The target is a bacterial C-methyltransferase domain-containing protein.

Target sequence: MTPKGVTEKSRLTYEYIQYSYNFYKNARQKLRDLYSDLERKGVKRIVFYGASDLAEIAYLSLQETNLELVAVVDDEKMGKKFMRFAVAGPAILGSVAHDVILITSINSTQIILRNIAAMGISPQDVVQIG

Starting antibody Fv, numbered sequentially along each chain: VH: EVQLVESGGDLVKPGGSLKLSCAASRFTDEKDVMSWVRQTPDKRLEWVATINDDGKFIYYPDSVKGRFTISRDNAKNTLYLQMSSLRSEDTAMYYCARLEDYYIEYWGQGTSVTVSS VL: DVVMTQTPLSLPVSLGDQASISCRSSQSLLLFNGENALHWYLQKPGQSPKVLMYKASNRASGVSDRFSGSGSGTDFTLKISRVEAEDLGVYFCSQGYSSPQTFGAGTKLELK

Predicted starting complex, target first:
Amino acid sequence: MTPKGVTEKSRLTYEYIQYSYNFYKNARQKLRDLYSDLERKGVKRIVFYGASDLAEIAYLSLQETNLELVAVVDDEKMGKKFMRFAVAGPAILGSVAHDVILITSINSTQIILRNIAAMGISPQDVVQIG
Amino acid sequence: EVQLVESGGDLVKPGGSLKLSCAASRFTDEKDVMSWVRQTPDKRLEWVATINDDGKFIYYPDSVKGRFTISRDNAKNTLYLQMSSLRSEDTAMYYCARLEDYYIEYWGQGTSVTVSS
Amino acid sequence: DVVMTQTPLSLPVSLGDQASISCRSSQSLLLFNGENALHWYLQKPGQSPKVLMYKASNRASGVSDRFSGSGSGTDFTLKISRVEAEDLGVYFCSQGYSSPQTFGAGTKLELK
């Protein structure tokens, strides 16, 4: 590997890291705006649907608010750990008291929205980041 | 383009049972949400049941809960409605439906169910 | 359940007329994101219903721009700028806000 090849690999690595920081900063700002809006509307209890890296960002931003995370649900990760929560199957949405469901998945949003619709859950109870 | 064709509608006596089928030309993707909706003789429309793509999530309104069972066989691209304890007020044209964002994007052609002594 | 009230129940028209159909819900259908969970279907004679408008103002694929939808909250209107023969049939509104989804009683658009 030439010195030029090493320099190019280092630059590409730096660009990837910078892209990741920009994603994180943008997501944090969108979440702060969303949570502020939800608080103004009287929302108190939230469920995350999607145990993902985006959900981790959403969890950190949630700690800056008076909103409470009451459950984390995921179609595929039931039984896994998310922070201090055991990830549940989505069926608990019919029994767990909550005000809104926050979609915390980038790649599965449409599937999740369809599952929520099939459960008979109002689209008013569902919020997306963005 | 999704085409939906229902079958199995019949004349049945009160208390009887009937199973409806709906053949789809294809489920447009693995994530189709499907429903049954009925139109009574007075032309009013009523939601009957909803099922998600893999059958894990199902909704029934109180009017049919406990008497009707929605199911699907994705290998055959077929949706089912098992009806039991039929009553005269269940008389209707039954439509198979594909949902998008809480509205019916595609309706089937309908199959007629008559519940009469 | 959310009650959907359509007026008029029958709307006689001449071809070329403008037509207006009202739909009112017993509660607000306005979602947090600013959309309304109000949809319109047309059932032509001898046919099954077909989606016409979704989320109050969006035309379904293949629907003529002669159709427009408006309104928010509890009061909604469907307008046809110039009625054509293929527009005749029964128009239903429905709400997707609260389960079970419910429908209006329908408005029959028919020739005078």
């Amino acid at each position: 590997m030439t010195p030029k090849g090493v320099t190019e690999k280092s630059r590409l690595t730096y660009e990837y890291i910078q892209y990741s920081y920009n994603f994180y900063k943008n997501a944090r700002q969108k979440l702060r705006d969303l949570y502020s809006d939800l608080e103004r509307k009287g929302v108190k209890r939230i469920v995350f649907y999607g145990a993902s890296d985006l959900a981790e960002i959403a969890y950190l931003s949630l700690q800056e608010t008076n909103l409470e995370l009451v459950a984390v649900v995921d179609d595929e990760k039931m039984g896994k750990k998310f922070m201090r929560f055991a990830v549940a199957g989505p069926a608990i949405l019919g029994s767990v008291a909550h005000d809104v469901i926050l979609i915390t998945s980038i790649n599965s949003t449409q599937i999740i929205l369809r599952n929520i619709a099939a459960m008979g859950i109002s689209p008013q109870d569902v919020v997306q980041i963005g | 383009e999704v085409q939906l064709v229902e079958s199995g509608g019949d004349l049945v006596k009160p208390g009887g049972s009937l199973k409806l089928s709906c053949a789809a030309s294809r489920f447009t993707d693995e994530k189709d949400v499907m429903s049954w909706v009925r139109q009574t003789p007075d032309k009013r429309l009523e939601w009957v049941a909803t099922i998600n793509d893999d059958g894990k999530f199902i909704y029934y309104p109180d009017s049919v809960k406990g008497r009707f069972t929605i199911s699907r066989d994705n290998a055959k691209n077929t949706l089912y409605l098992q009806m039991s304890s039929l009553r005269s007020e269940d008389t209707a044209m039954y439509y198979c439906a594909r949902l998008e964002d809480y509205y019916i994007e595609y309706w089937g052609q309908g199959t007629s169910v008559t519940v009469s002594s | 359940d959310v009650v959907m009230t359509q007026t008029p129940l029958s709307l006689p028209v001449s071809l070329g007329d403008q037509a207006s159909i009202s739909c009112r819900s017993s509660q607000s259908l306005l979602l947090f994101n600013g959309e309304n969970a109000l949809h319109w279907y047309l059932q032509k004679p001898g046919q099954s219903p077909k989606v016409l408008m979704y989320k109050a103002s969006n035309r379904a694929s293949g629907v003529s721009d002669r159709f427009s939808g408006s309104g928010s909250g509890t009061d909604f209107t469907l307008k046809i700028s110039r009625v054509e023969a293929e527009d005749l049939g029964v128009y239903f509104c429905s709400q997707g806000y609260s389960s079970p989804q419910t429908f209006g009683a329908g408005t029959k658009l028919e020739l005078k």

All structures and effects on binding described here come from computation, not from experiment.

Round 1 makes the swap VL Y97F, in CDR-L3, and the variant's engagement with the target likely fades sharply. In the starting design, VL Y97 packs against target Q124 and makes a backbone hydrogen bond to target S122. Phenylalanine keeps the ring and drops only the hydroxyl, yet the variant has no reliable docking position. The old contacts do not explain so large a loss. The starting design remains the parent sequence, the best so far and the one on which new swaps are made.

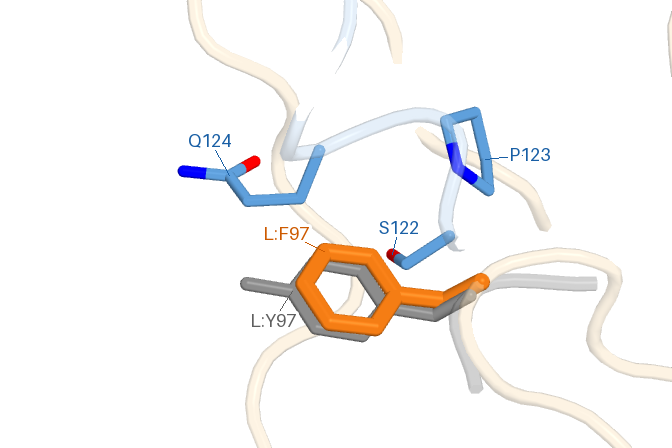
VL Y97F beside target S122, P123 and Q124, with the old side chain in gray, the new one in orange and target residues in blue. Dashes in these pictures mark polar contacts in a single prediction; the discussion ignores those that don't recur across predictions.

Round 2 sets VL L31F, in CDR-L1, against the parent sequence, and the advantage in predicted binding goes to the parent by a wide margin. VL L31 rests on target P123 and Q124, whereas the variant cannot be placed on the target with confidence. The larger, stiffer ring may fit poorly in this particular arrangement of the complex. The swap is dropped.

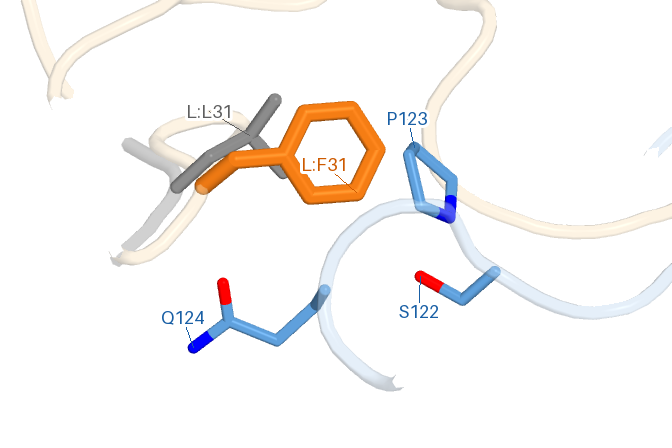
VL L31F, with the variant laid onto the earlier design's pose, near target S122, P123 and Q124.

Following VL L31F/S99K in round 3, the complex shows improved binding in the model. The antibody shifts on the target, and VL F31 lies against target L113, P123 and V126, a more hydrophobic set of partners than the leucine had. In CDR-L3, VL K99 keeps the serine's hydrogen bond to the backbone of target G120 but not its packing there.

The shift also reaches the other chain. VH N52 trades a hydrogen bond to target N115 for packing on M119, and VH F57 gains target L93 and G94, while VH V33 leaves target R114 and VH T50 leaves target A118. Since VL L31F alone fares badly, VL S99K makes the difference here, perhaps by favoring an orientation in which the ring fits. The pair is carried forward as the new parent sequence.

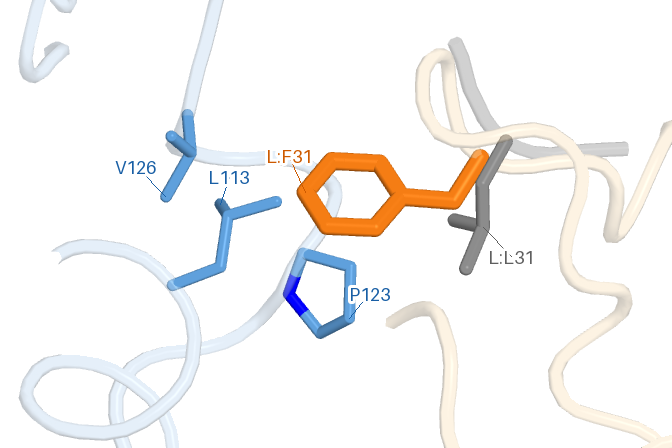
VL L31F, with the old binder laid onto the new pose, beside target L113, P123 and V126.

Round 4 tries VH K31D, in CDR-H1, and engagement with the target likely falls steeply. VH K31 has no lasting contact with the target, and the aspartate variant finds no dependable pose. Reversing a charge can act over a distance, but no lost contact of the lysine accounts for this result. The parent sequence stands.

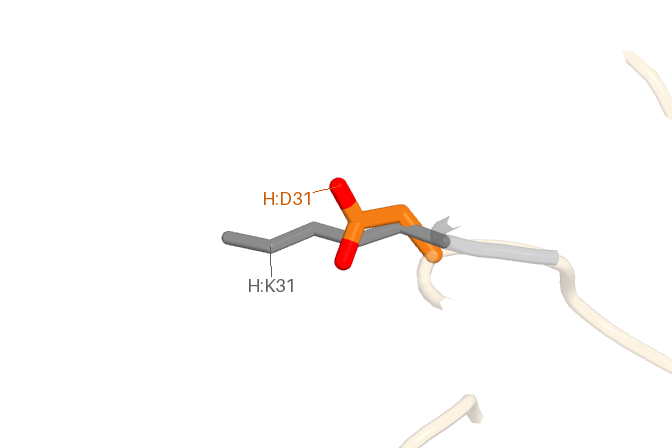
VH K31D, with the variant laid onto the earlier design's pose and no target residue close enough to draw.

Round 5 compares VH Y102H/VL Y97D with the parent sequence, and predicted binding strongly favors the parent. VH Y102, in CDR-H3, hydrogen-bonds to the backbone of target A117 and I121 and packs against both, as well as P123. VL Y97 covers target P123 and Q124 and shares a backbone-to-backbone hydrogen bond with Q124. The variant's placement is too uncertain to assign new contacts. Replacing two large rings with a smaller polar ring and a short acid plausibly strips the packing around the proline, though the two effects cannot be separated. Neither swap is kept.

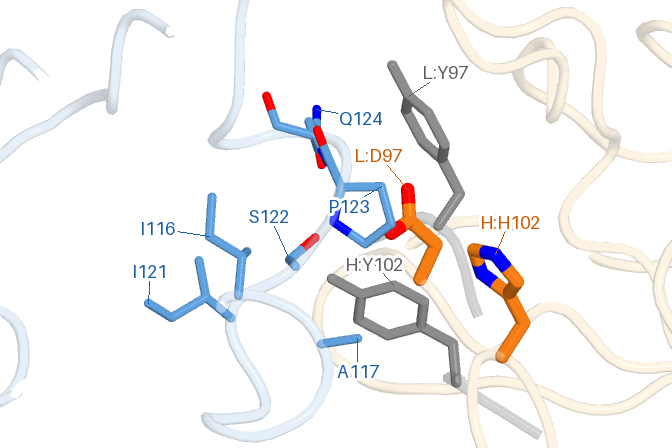
VH Y102H/VL Y97D, laid onto the earlier design's pose, with target I116, A117 and I121 through Q124.

Following VH K31D and VL E35D/A37F/Y97F in round 6, the complex is predicted to bind better. VH D31 now touches target A118, while VL position 35, in CDR-L1, has no steady contact before or after. In the same loop, VL F37 reaches target P123, with which the alanine had no lasting contact. VL F97 keeps the tyrosine's contacts and adds a backbone hydrogen bond to target S122. Elsewhere, VH F57 exchanges target A91 for I121, and VH Y59 loses its hold on target M119 and G120.

Aromatic faces pack well against proline, so the extra ring at target P123 is an attractive explanation, but no single swap can claim the gain. Notice that VH K31D and VL Y97F each fare badly alone, so a swap's effect can depend on its company. All four enter the parent sequence.

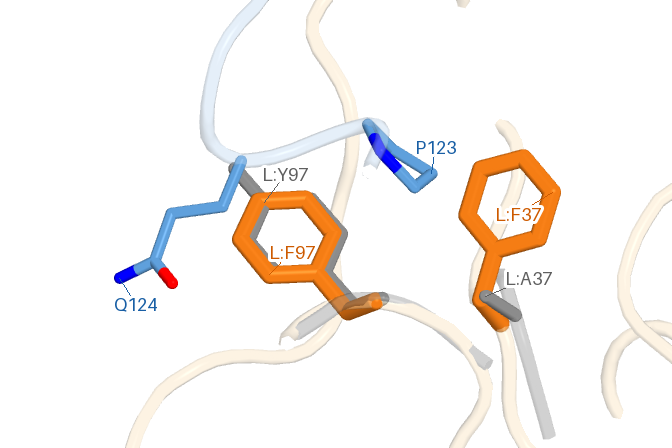
VL Y97F and VL A37F beside target P123 and Q124.

Round 7 introduces VH N52D/F57N/Y59F/Y102L, and the variant's engagement likely weakens greatly. In the parent's CDR-H2, VH N52 leans on target M119, VH F57 covers target L93, G94, M119 and I121, and VH Y59 only grazes target G120 and I121. No trustworthy pose emerges for the variant. It puts polar groups against a largely nonpolar patch, and a leucine side chain at VH 102 cannot hydrogen-bond to the target backbone. Either change could contribute, and the set is discarded.

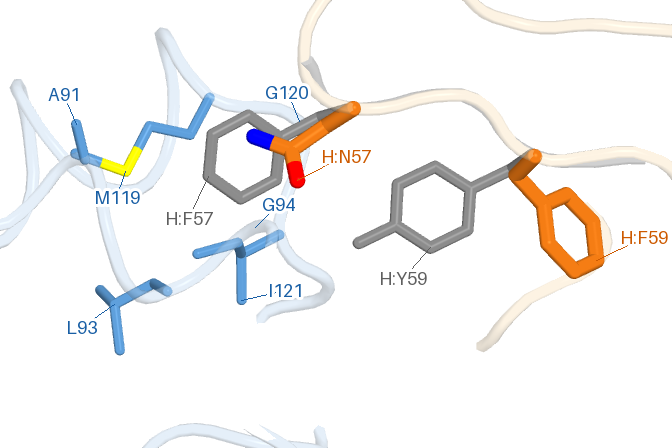
VH F57N/Y59F, laid onto the earlier design's pose, with target A91, L93, G94 and M119 through I121.

Round 8 weighs VL F31L/F32Y against the parent sequence, which holds a large advantage in computed binding. VL L31 keeps target P123 and V126 but loses L113. VL F32 lies on target I103, L113, V126, V127 and Q128, whereas the tyrosine packs on target L34 and V127 and hydrogen-bonds to D37 and K41. VL S98 also loses its packing on target Q124. The new hydrogen bonds apparently fail to repay what the pair gives up, and the parent sequence is retained.

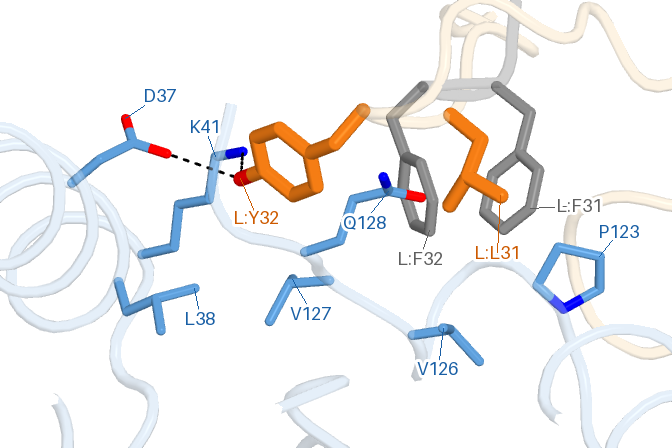
VL F31L/F32Y with target D37, L38, K41, P123 and V126 through Q128.

Following VH Y102F/VL F97Y in round 9, the modelled complex shows impaired binding. VH F102 still packs on target A117, I121 and P123, but without the hydroxyl both hydrogen bonds to the target backbone disappear. VL Y97 makes the same contacts as the phenylalanine. That points to VH 102 as the likelier cause, although the paired swaps leave it unproven. Both are dropped.

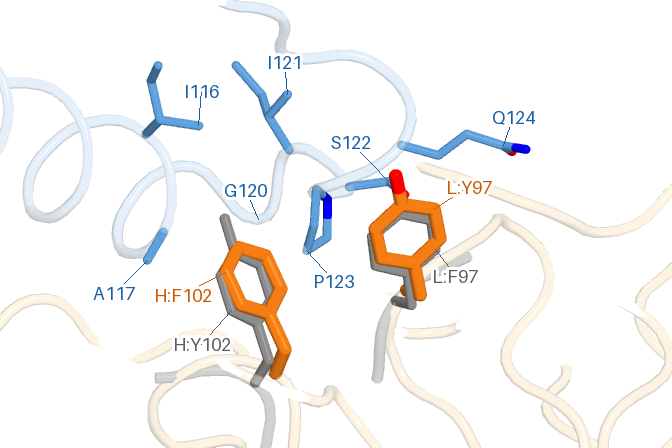
VH Y102F/VL F97Y with target I116, A117 and G120 through Q124.

Round 10 makes the swap VH D31Y, and engagement with the target likely remains about steady. The tyrosine keeps the aspartate's contact with target A118 and adds packing and a hydrogen bond to R114. The cost of taking water from a flexible arginine and holding it still may offset those additions. The parent sequence keeps VH D31.

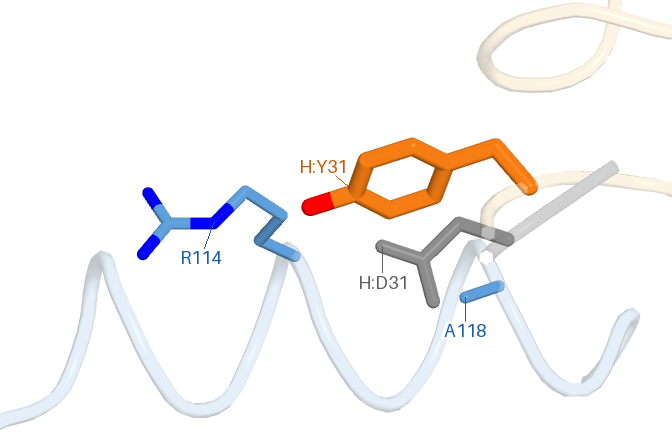
VH D31Y beside target R114 and A118.

Round 11 matches VL F32M/F37L against the parent sequence, and the advantage in expected binding lies with the parent. VL M32 keeps most of the ring's partners but loses target I103, and VL L37 still touches target P123. Nearby packing thins, as VH Y102 no longer packs on target I121 and VL F31 leaves target V126. The pair may loosen the cluster of rings around the proline, and it is not carried forward.

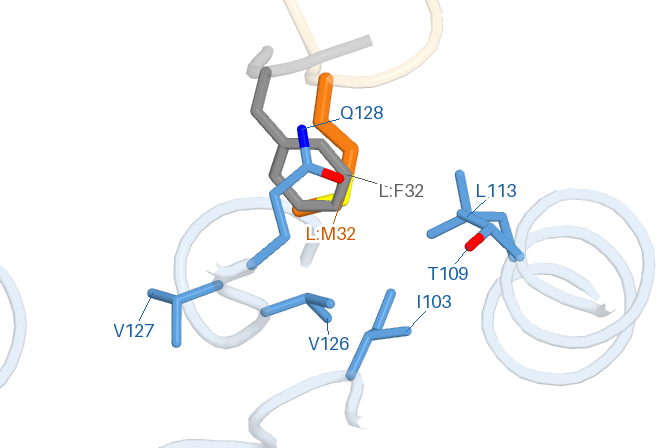
VL F32M among target I103, T109, L113 and V126 through Q128.

Following VH F57Y/Y102F and VL F31L/F32Y in round 12, the complex shows severely impaired binding in the prediction. All four original rings pack on the target, but the variant settles into no convincing pose. It repeats the unfavorable VL pair of round 8, removes the VH 102 hydroxyl and adds one at VH 57, which in the parent faces mostly nonpolar residues. In such company, little can be learned about VH F57Y itself. The parent sequence is unchanged.

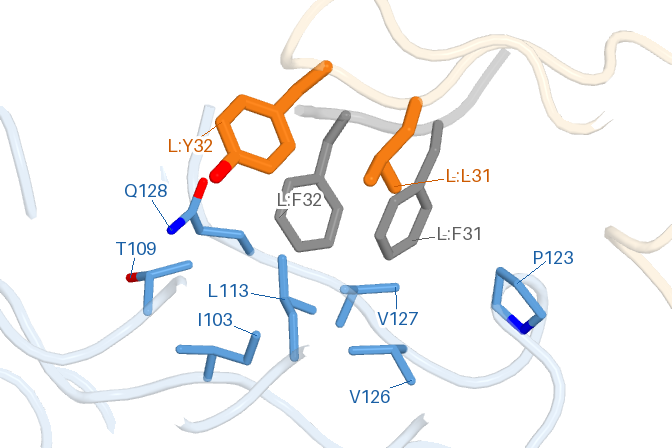
VL F31L/F32Y, laid onto the earlier design's pose, with target I103, T109, L113, P123 and V126 through Q128.

Round 13 brings VH F57K/Y102H, and the variant's engagement likely fades. VH K57 retains target G94 and I121 but gives up the hydrophobic L93 and M119. VH H102 packs on target A117, S122 and P123 and makes neither of the tyrosine's hydrogen bonds. VL F32 also loses target I103, and VL F97 loses its bond to target S122. Lysine is probably a poor substitute for a flat nonpolar ring, and histidine may be too short to reach the target backbone. Neither is adopted.

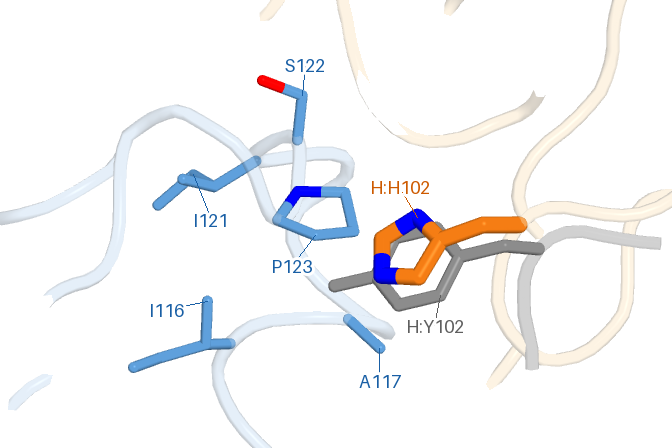
VH Y102H with target I116, A117, I121, S122 and P123.

Round 14 sets VL F32S against the parent sequence, and the advantage in predicted binding goes to the variant. Serine surrenders the ring's packing on target I103, L113, V126 and V127, keeping only Q128, to which it now hydrogen-bonds. Across the interface, VH Y59 regains its hydrogen bond to the backbone of target M119 and its packing on G120, and VH F57 moves from target I121 back to A91.

This swap stands alone, so the credit is its own. A small polar residue may suit the glutamine while letting CDR-H2 sit more comfortably, a reading consistent with the absence of any gain in the variants carrying bulky tyrosine or methionine here. VL S32 joins the parent sequence.

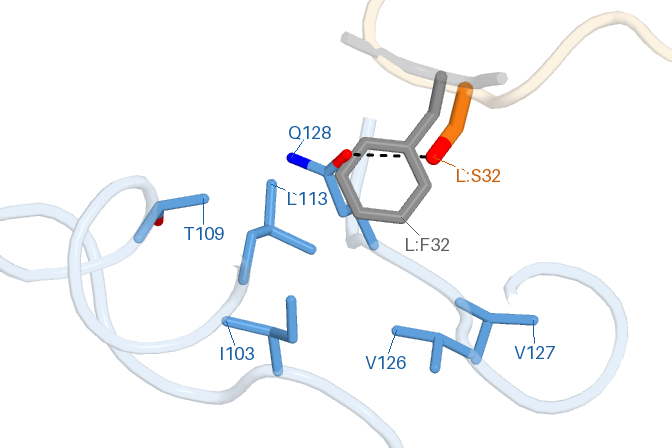
VL F32S among target I103, T109, L113 and V126 through Q128.

Following VL F37Q/F97Y in round 15, the complex is predicted to bind far less well. VL Q37 still touches target P123, and VL Y97 keeps the phenylalanine's contacts, so the local contacts explain little. Farther off, VH Y102 loses its hydrogen bond to target A117 and VH Y59 lets go of target M119 and G120, although VH F57 gains target I121 and VL N33 gains target L113. Added polarity beside the proline may disturb how both chains sit. The swaps are rejected.

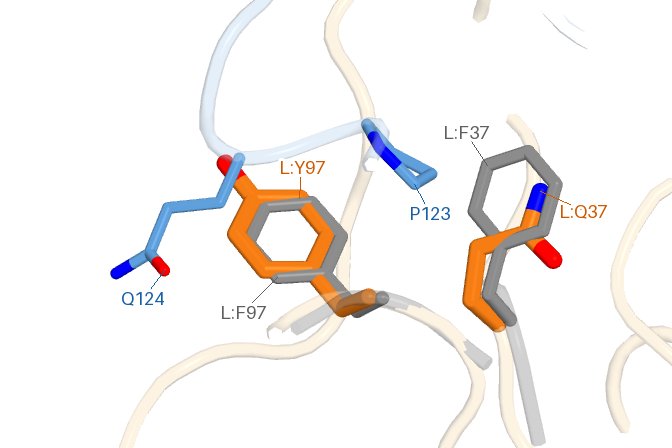
VL F37Q/F97Y beside target P123 and Q124.

The best design overall comes from round 14 and carries VH K31D and VL L31F/F32S/E35D/A37F/Y97F/S99K. Its predicted binding is far better than that of the start, and its interface is modelled with confidence.

Final sequence: VH: EVQLVESGGDLVKPGGSLKLSCAASRFTDEDDVMSWVRQTPDKRLEWVATINDDGKFIYYPDSVKGRFTISRDNAKNTLYLQMSSLRSEDTAMYYCARLEDYYIEYWGQGTSVTVSS VL: DVVMTQTPLSLPVSLGDQASISCRSSQSLLFSNGDNFLHWYLQKPGQSPKVLMYKASNRASGVSDRFSGSGSGTDFTLKISRVEAEDLGVYFCSQGFSKPQTFGAGTKLELK

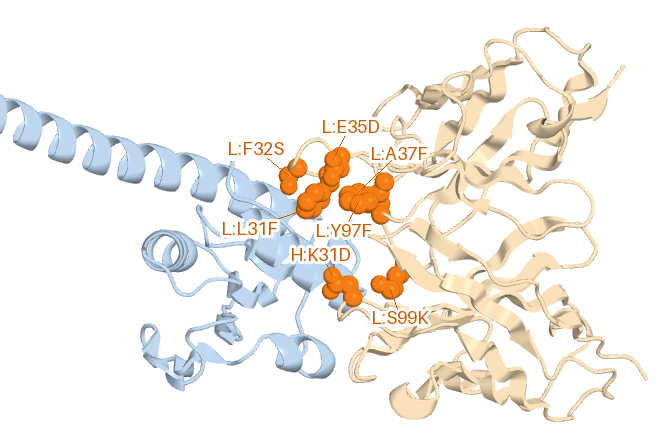
The whole final complex, with the target in pale blue, the binder in pale orange and the side chains that differ from the start as orange spheres.

Against this target, the predictions favor a binder that surrounds target P123 with aromatic rings and hydrogen-bonds to the backbone nearby. That means phenylalanine at VL 31, 37 and 97, with VL K99 accompanying VL F31 and bonding to target G120. It also means tyrosine at VH 102, which both packs and reaches the backbone of target A117 and I121. On one flank, the favored arrangement has the nonpolar ring of VH F57 over target L93 and M119, with VH Y59 bonding to the M119 backbone. On the other, it has a small polar residue at VL 32 facing target Q128. VH 31 accepts aspartate or tyrosine about equally.

The predictions disfavor combinations that remove the VH 102 hydroxyl or make the central rings or VH F57 smaller or more polar. Most of these preferences come from grouped swaps, and several favored residues fare badly when introduced alone, so they are best treated as a set.